# Shaping a nanobody against a Sphingomonas tlde1 domain

A glutamine, offering hydrogen bonds beside a patch of leucines, marks this site on a tlde1 domain-containing protein from an unclassified Sphingomonas. The binder is a 113-residue nanobody, numbered sequentially along its chain. All structures here are models, so every effect on binding is a prediction rather than a measurement.

Target sequence: MLLIQYYRRSGGLFLQQSDAKLPLGRGYSGTGSGRNNPDLSGVRNVGPIPSGRWLMRADVAASARFAKPVIGLEPLAGTATFGRSGFLVHGDNAAGDASRGCIVLSRGLRQVLSGLIAEGHDVLTVV

Starting nanobody: EVQLVESGGGVVQPGGSLRLSCVASRIISRLNLVAWYRQTPGNQRDWLATITLKGLTMYADSVKGRFTVSRDNAKNTVYLQMNSLRPEDTALYYCRDFVTGYWGQGTLVTVSS

Folding the sequences together gives this model.
């Protein structure tokens, strides 16, 4: 089974498969004191995406402000969202402050995720 | 049933270069997301470099600037060019395709005066 993992504190994105772990790169989630701070995942518009299992949806219709690909994130059963919603994986801006809870990843990493979704690997585990 | 074959290992002096190859057997129609690892005795395999089907590359800090991963899709082969080799690069080197989940058998690199 291929596990896709995003770590809030480091911003690290990994694949895990059996006895092999593959770092893919880094991103961020949240803003200000909430950026990459799991303690604030319950704070709307500040903290990082809450921990849990998230269904990744490729090719979601997003506002014109985000370059493709944009990946939708839907909480799976058991994922506490603290009333927060509308999570995406999207690209950065020039200032490096493009998140209020969405996961920001480079275009290359978003393309890797889109390829994994196309092969049936569509669950992201946020840690 | 070996699905991936690493080759190109050997003995070199510090500062030398080697190019490793990772070749898929006929059973694997196309290498996809391929990563290189190395292992010393008694330790876990350490990730070194990754290349995607579309040619996006990523490197561990320990090898960035010295190692280059590349691919030749016509030959169904991924390469690891290793330059400026150091004694601490001595290890058994493996490739893995993360779509199929196969490992190769490993190729030994020894960096020694």

The site spans target strand residues, including that glutamine, Gln17, and Ala20 to Gly25, and a helix face from Gly108 to Glu119. Each step makes substitutions in the current lead, the best binder so far, and is compared with it.

## Step 1: F98V

Q: The binder's Phe98, in CDR3, packs on target Gln17, Ala20 and Leu22, and its backbone hydrogen-bonds to Gln17. What does F98V do?

A: The variant ranks lower, with no reliable pose. Valine is probably too short to cover the same surface.

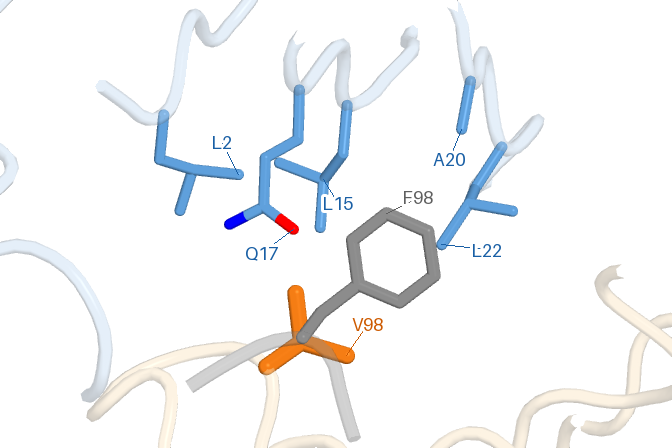
F98V near target Gln17, Ala20 and Leu22, with the old side chain gray, the new one orange and target residues blue. Only one of the repeated predictions is pictured each time, with dashes for its possible hydrogen bonds; only those that persist from model to model count as bonds in the text.

## Step 2: N32H and F98Y

Q: In CDR1, Asn32 hydrogen-bonds to target Glu119, while Phe98 lies on the target's strands. How do N32H and F98Y fare?

A: The pair is predicted to bind worse, and its placement is uncertain. Either a disturbed hydrogen bond or a hydroxyl among nonpolar groups could be responsible.

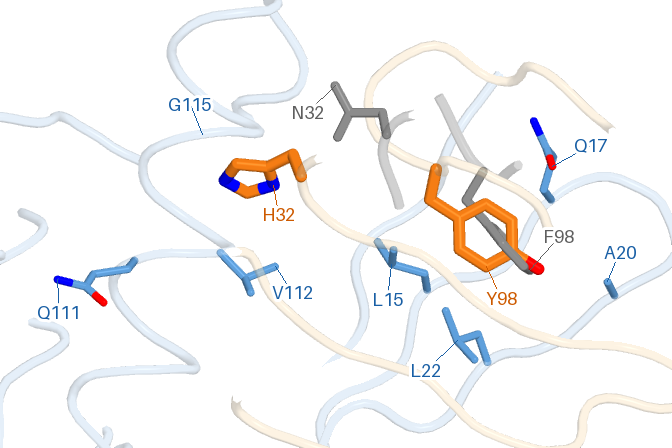
F98Y and N32H with target Gln17, Leu22 and Val112.

## Step 3: D97N

Q: Asp97 in CDR3 only grazes target Gln17. What follows from D97N?

A: A large predicted gain makes this the current lead. Asn97 has no steady target contact, but Phe98 adds packing on target Gln16 and Lys21, and the binder's Val99 gains a backbone hydrogen bond to Gln17. Removing the charge may help the loop settle against the strand.

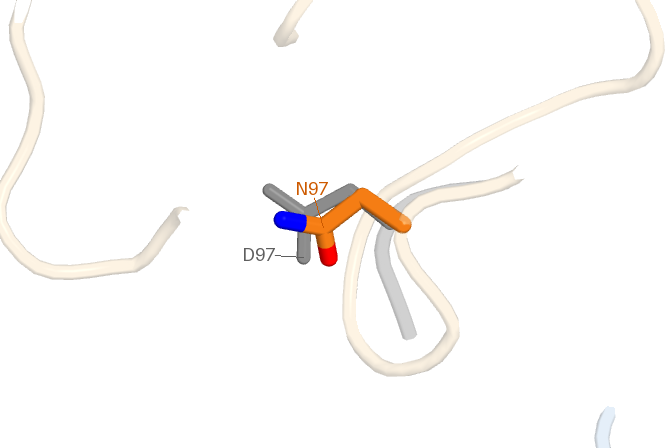
D97N, with no target residue close enough to draw.

## Step 4: L33D, F98L and G101L

Q: Leu33 in CDR1 packs on target Val112, Phe98 touches target Leu2, Leu15, Leu22 and their neighbors, and CDR3's Gly101 brushes Gln17. What about L33D, F98L and G101L?

A: The calculation strongly disfavors them and finds no convincing pose. Burying a charge and losing a ring are both plausible causes.

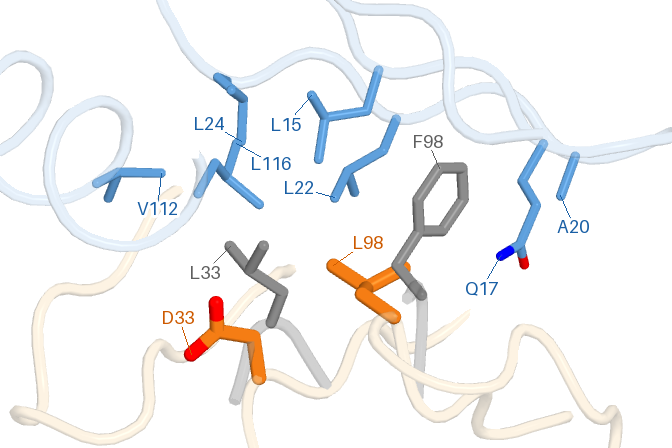
F98L and L33D overlaid on the earlier pose, with target Leu15, Leu22 and Val112.

## Step 5: L33F, T52S and N97D

Q: Leu33 rests on target Val112, CDR2's Thr52 skims that residue, and Asn97 has no lasting contact. How does L33F with T52S and N97D compare?

A: It ranks far lower, without a dependable pose. Undoing step 3 is a likely contributor, though the other substitutions may matter too.

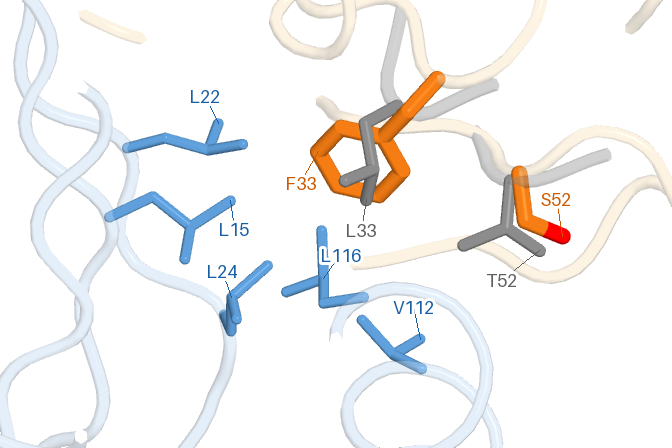
L33F and T52S laid onto the earlier pose, near target Leu22, Leu24 and Val112.

## Step 6: T52S, N97D and G101D

Q: Thr52 and Gly101 lightly touch target Val112 and Gln17 respectively, and Asn97 has no steady partner. What comes of T52S, N97D and G101D?

A: The result is a large predicted loss and an unresolved pose. The restored Asp97 is again a suspect, but cannot be separated from the rest.

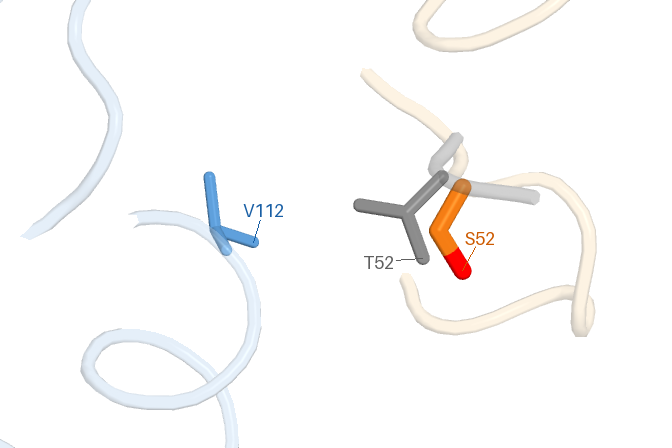
T52S superimposed on the earlier pose, beside target Val112.

## Step 7: L33W

Q: Leu33 packs against target Val112. What is the effect of L33W alone?

A: The nanobody is predicted to bind much more weakly, and no trustworthy pose emerges. Tryptophan's double ring probably needs more room than this spot offers.

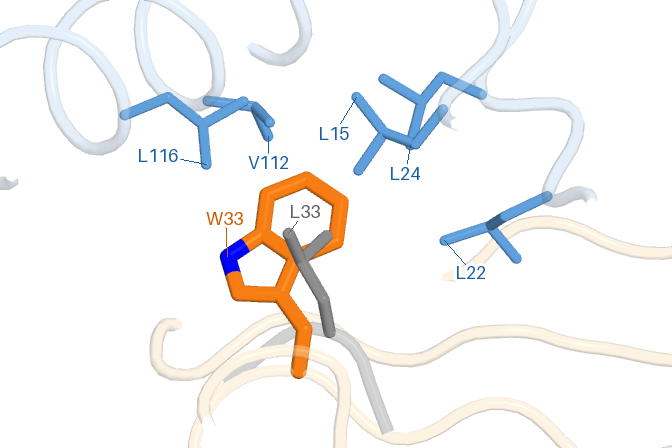
L33W placed on the earlier pose, among target Leu15, Leu22, Val112 and Leu116.

## Step 8: L56I, M58V and G101I

Q: In CDR2, Leu56 packs on target Gly108 and Met58 on target Leu24, while Gly101 grazes Gln17. Where do L56I, M58V and G101I rank?

A: They rank lower. Ile56 adds target Gln111, Val58 keeps Leu24, and Ile101 brushes target Ser18. The binder's Arg96 trades its Gln17 hydrogen bond for a salt bridge to target Asp19, and its Trp47 and Phe98 lose some packing. The branched side chains may shift the fit.

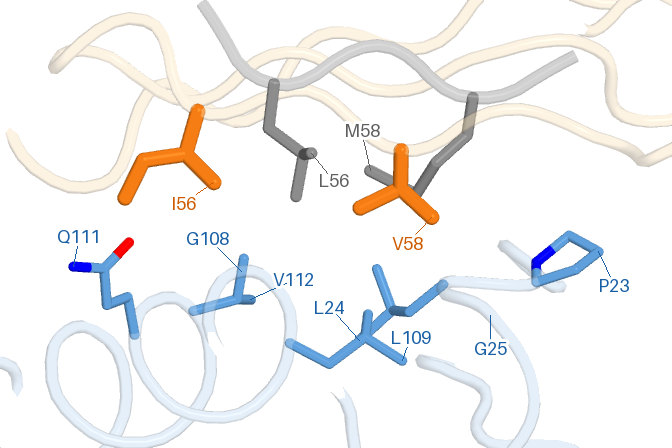
L56I and M58V with target Leu24, Gly108 and Gln111.

## Step 9: R96H

Q: Arg96 in CDR3 hydrogen-bonds to target Gln17 and packs on Ala20. How does R96H do?

A: It is predicted to bind far worse. His96 keeps Ala20 but loses the hydrogen bond, while Val99's backbone bond to Gln17 and Phe98's contact with Gln16 also go. Histidine likely lacks the reach.

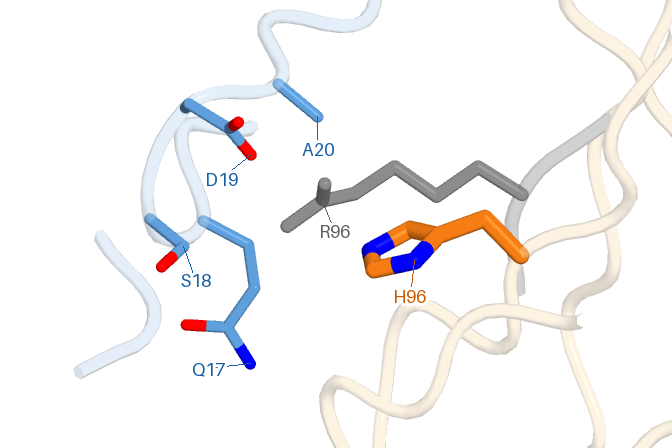
R96H beside target Gln17, Asp19 and Ala20.

## Step 10: T52F, G55D and G101D

Q: Thr52 just reaches target Val112, CDR2's Gly55 has no steady contact, and Gly101 skims target Gln17. What happens with T52F, G55D and G101D?

A: The calculation favors the trio, which is carried forward. Phe52 packs on target Leu24 and Val112, Asp101 packs on Gln17 and hydrogen-bonds to Ser18, and Asp55 stays free. The binder's Leu33 switches from Val112 to Leu22, and Phe98 loses Gln16 and Lys21. A ring bridging strand and helix may help, as may the new polar contact.

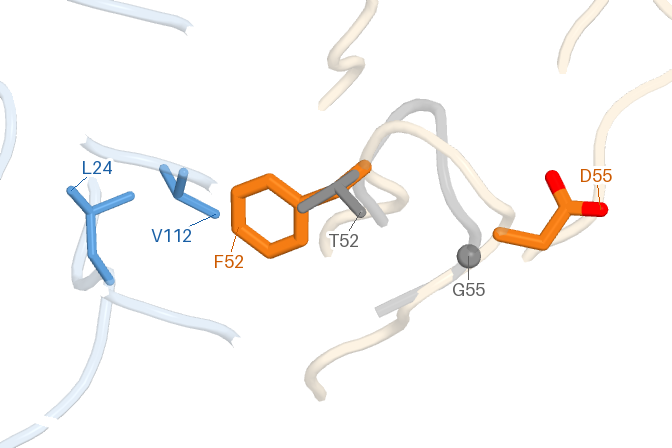
T52F and G55D with target Leu24 and Val112.

## Step 11: R96K

Q: Arg96 still bonds to target Gln17 and lies on Ala20. What does R96K bring?

A: It brings a large predicted loss, although Lys96 keeps both contacts. The binder's Leu33 moves from target Leu22 to Leu15, and Phe98 loses target Leu2. These shifts hardly explain the size of the drop; arginine's broad, flat tip may matter beyond its charge.

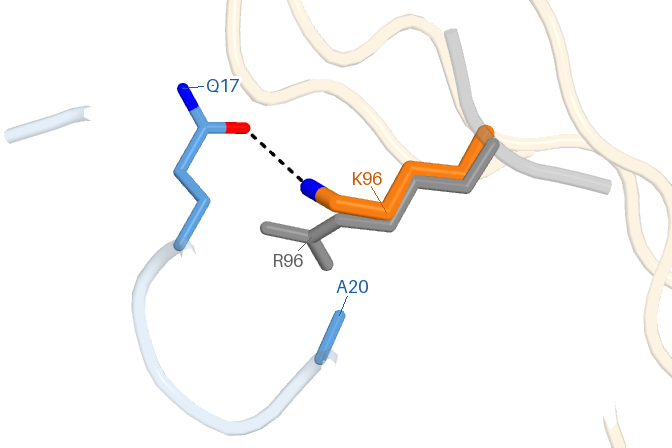
R96K next to target Gln17 and Ala20.

## Step 12: S29G

Q: Ser29 in CDR1 has no stable contact with the target. How does S29G turn out?

A: It ranks lower. Gly29 has no steady contact either, and Phe98 loses target Leu2. The cause is unclear, though glycine may loosen the loop.

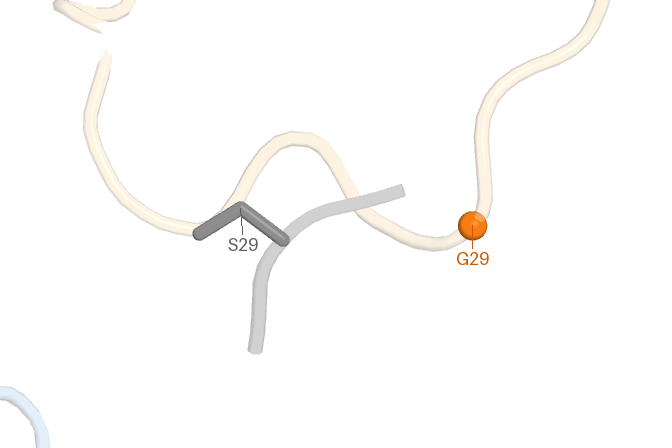
S29G with the old binder laid onto the new pose and no target residue near enough to draw.

## Step 13: L31N, V34I and L56F

Q: CDR1's Leu31 packs on target Leu116, while Val34 and Leu56 currently lack steady contacts. What do L31N, V34I and L56F yield?

A: Predicted binding is far weaker. Asn31 hydrogen-bonds to target Glu119, Phe56 covers target Gly108, Leu109 and Val112, and Ile34 makes no steady contact. Despite further new contacts, the binder's Leu33, Tyr37 and Phe52 lose their holds on target Leu22, Lys21 and Leu24. The binder may be tilting away from that strand.

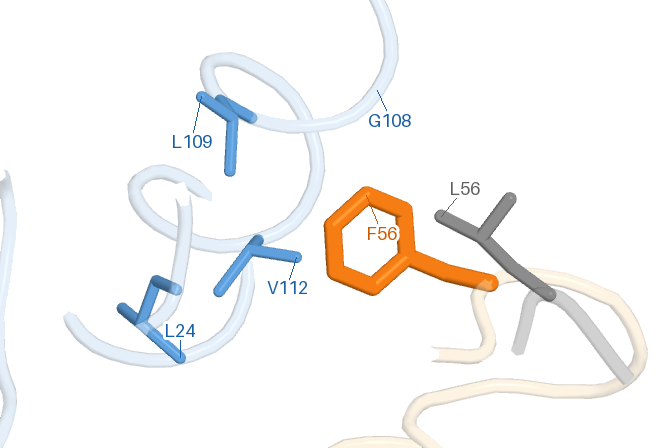
L56F near target Gly108, Leu109 and Val112.

## Step 14: K54G and V99Q

Q: Lys54 in CDR2 has no regular target partner, and Val99 now only grazes target Gln17. How do K54G and V99Q compare?

A: The pair is predicted to bind more tightly and becomes the current lead. Gln99 packs on target Glu119 and hydrogen-bonds to it, while Gly54 stays clear. An amide suits that carboxylate and may explain the gain, though neither substitution is tested alone.

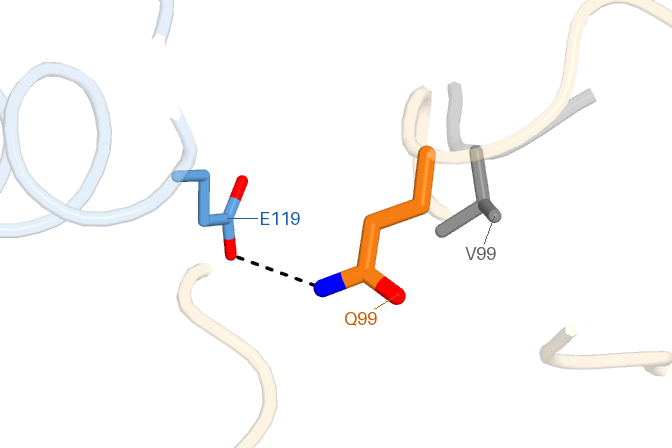
V99Q with target Glu119.

## Step 15: L31N and M58R

Q: Leu31 now lacks a steady contact, and Met58 packs on target Pro23 and Leu24. What is the outcome of L31N and M58R?

A: The ranking is about the same, so the current lead stays. Asn31 makes a backbone hydrogen bond to target Glu119, and Arg58 bonds to Pro23's backbone while packing on Leu24 and Gly25. Phe98 loses target Leu15, so gains and losses may cancel.

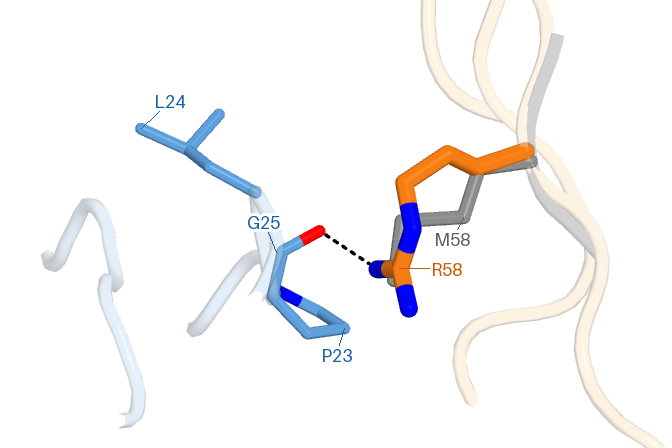
M58R along target Pro23, Leu24 and Gly25.

## Step 16: L56I and F98Y

Q: Leu56 sits on target Gly108. Phe98 packs on target Leu2, Leu15, Gln17, Ala20 and Leu22, with a backbone bond to Gln17. What do L56I and F98Y do?

A: They rank far lower. Ile56 keeps Gly108. Tyr98 retains Leu2 and the backbone bond, but swaps its other packing for target Leu116 and His121. The binder's Arg45 loses its salt bridge to Asp19 as Arg96 gains one, and Gln99 loses its Glu119 bond. The hydroxyl may force the ring out of place.

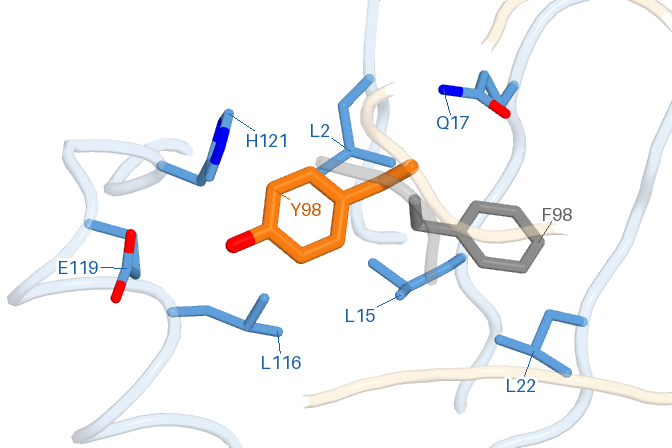
F98Y among target Leu2, Leu15, Leu116 and His121.

## Step 17: L56F

Q: Leu56 packs on target Gly108. What does L56F do by itself?

A: Predicted binding is essentially unchanged, and the substitution is not kept. Phe56 adds target Val112, but extra packing at this edge seems to count for little.

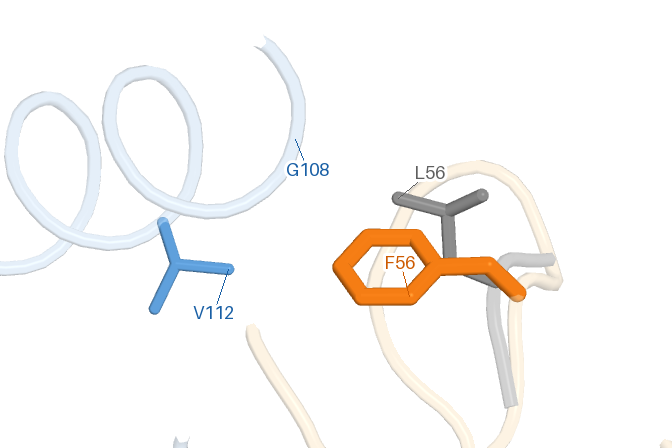
L56F against target Gly108 and Val112.

## Step 18: L56I and F98L

Q: Leu56 meets target Gly108, and Phe98 lies among target Leu2, Leu15 and Leu22, bonding to Gln17. How do L56I and F98L fare?

A: Both together are heavily disfavored by the calculation, with no well-defined pose. Leucine may underfill the ring's space, although Ile56 could share the blame.

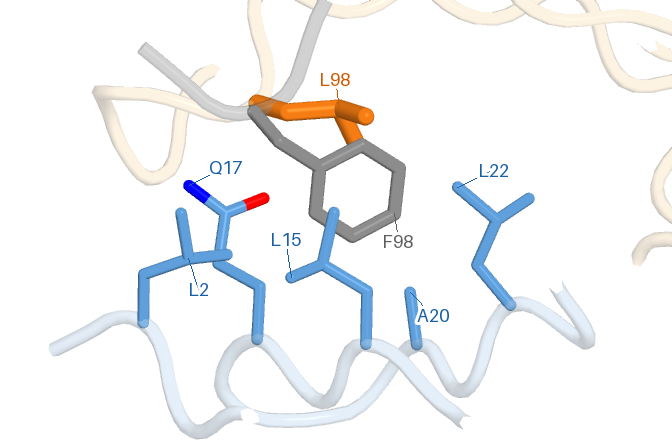
F98L with target Leu2, Leu15, Gln17, Ala20 and Leu22.

## Step 19: L31N, L56F and M58R

Q: Leu31 has no steady partner, Leu56 touches target Gly108, and Met58 covers target Pro23 and Leu24. What results from L31N, L56F and M58R?

A: The variant ranks about level and is not adopted. Asn31's backbone bonds to target Glu119, Arg58 bonds to Leu24's backbone, and Phe56 only brushes target Leu109. Phe98 again loses Leu15, perhaps offsetting the new bonds.

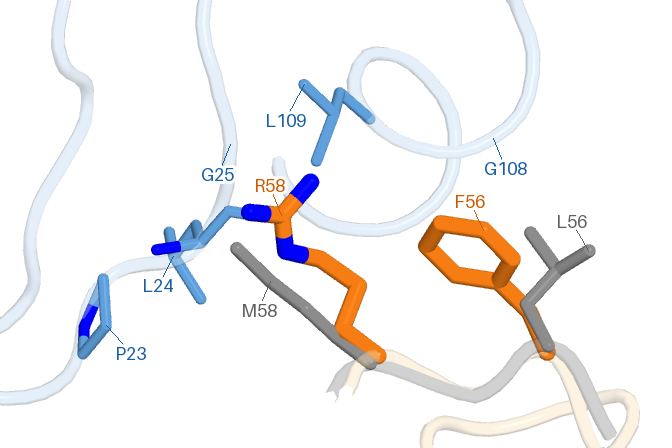
M58R and L56F near target Leu24, Gly25 and Leu109.

## What this target wants from a binder

The best design comes from step 14 and carries T52F, K54G, G55D, D97N, V99Q and G101D. It ranks far higher than the start, with a confidently modeled interface.

Final nanobody: EVQLVESGGGVVQPGGSLRLSCVASRIISRLNLVAWYRQTPGNQRDWLATIFLGDLTMYADSVKGRFTVSRDNAKNTVYLQMNSLRPEDTALYYCRNFQTDYWGQGTLVTVSS

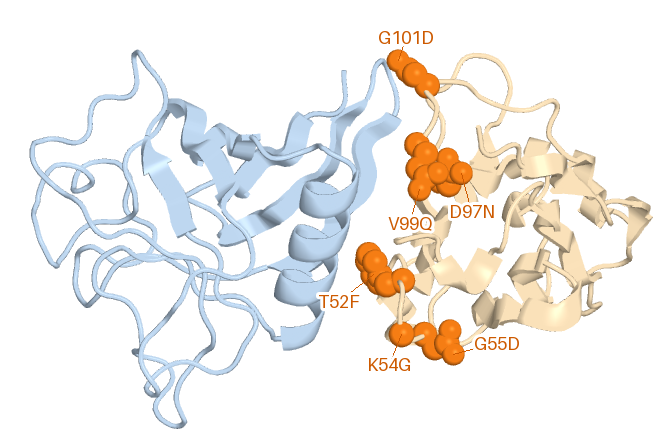
The final complex, with the target pale blue, the binder pale orange and side chains that differ from the start as orange spheres.

The predictions favor a CDR3 built around target Gln17: arginine at binder position 96, neutral asparagine at 97, and phenylalanine at 98 among the target's leucines. They also favor Phe52 across target Leu24 and Val112, Gln99 toward Glu119 and Asp101 toward Ser18, though each arrived with other substitutions.

Around these, the binder's Leu33 and framework Trp47 pack on target Leu22, and Asn32 bonds to Glu119. Framework Tyr37 holds the backbone of target Lys21, while Arg45 and Trp103 engage Asp19. Binder positions 56 and 58 tolerate phenylalanine and arginine without a predicted gain.

The calculations argue against lysine or histidine at binder position 96, aspartate at 97, tryptophan at 33 and glycine at 29. Every variant that replaces Phe98 also ranks lower, so the predictions favor keeping that ring.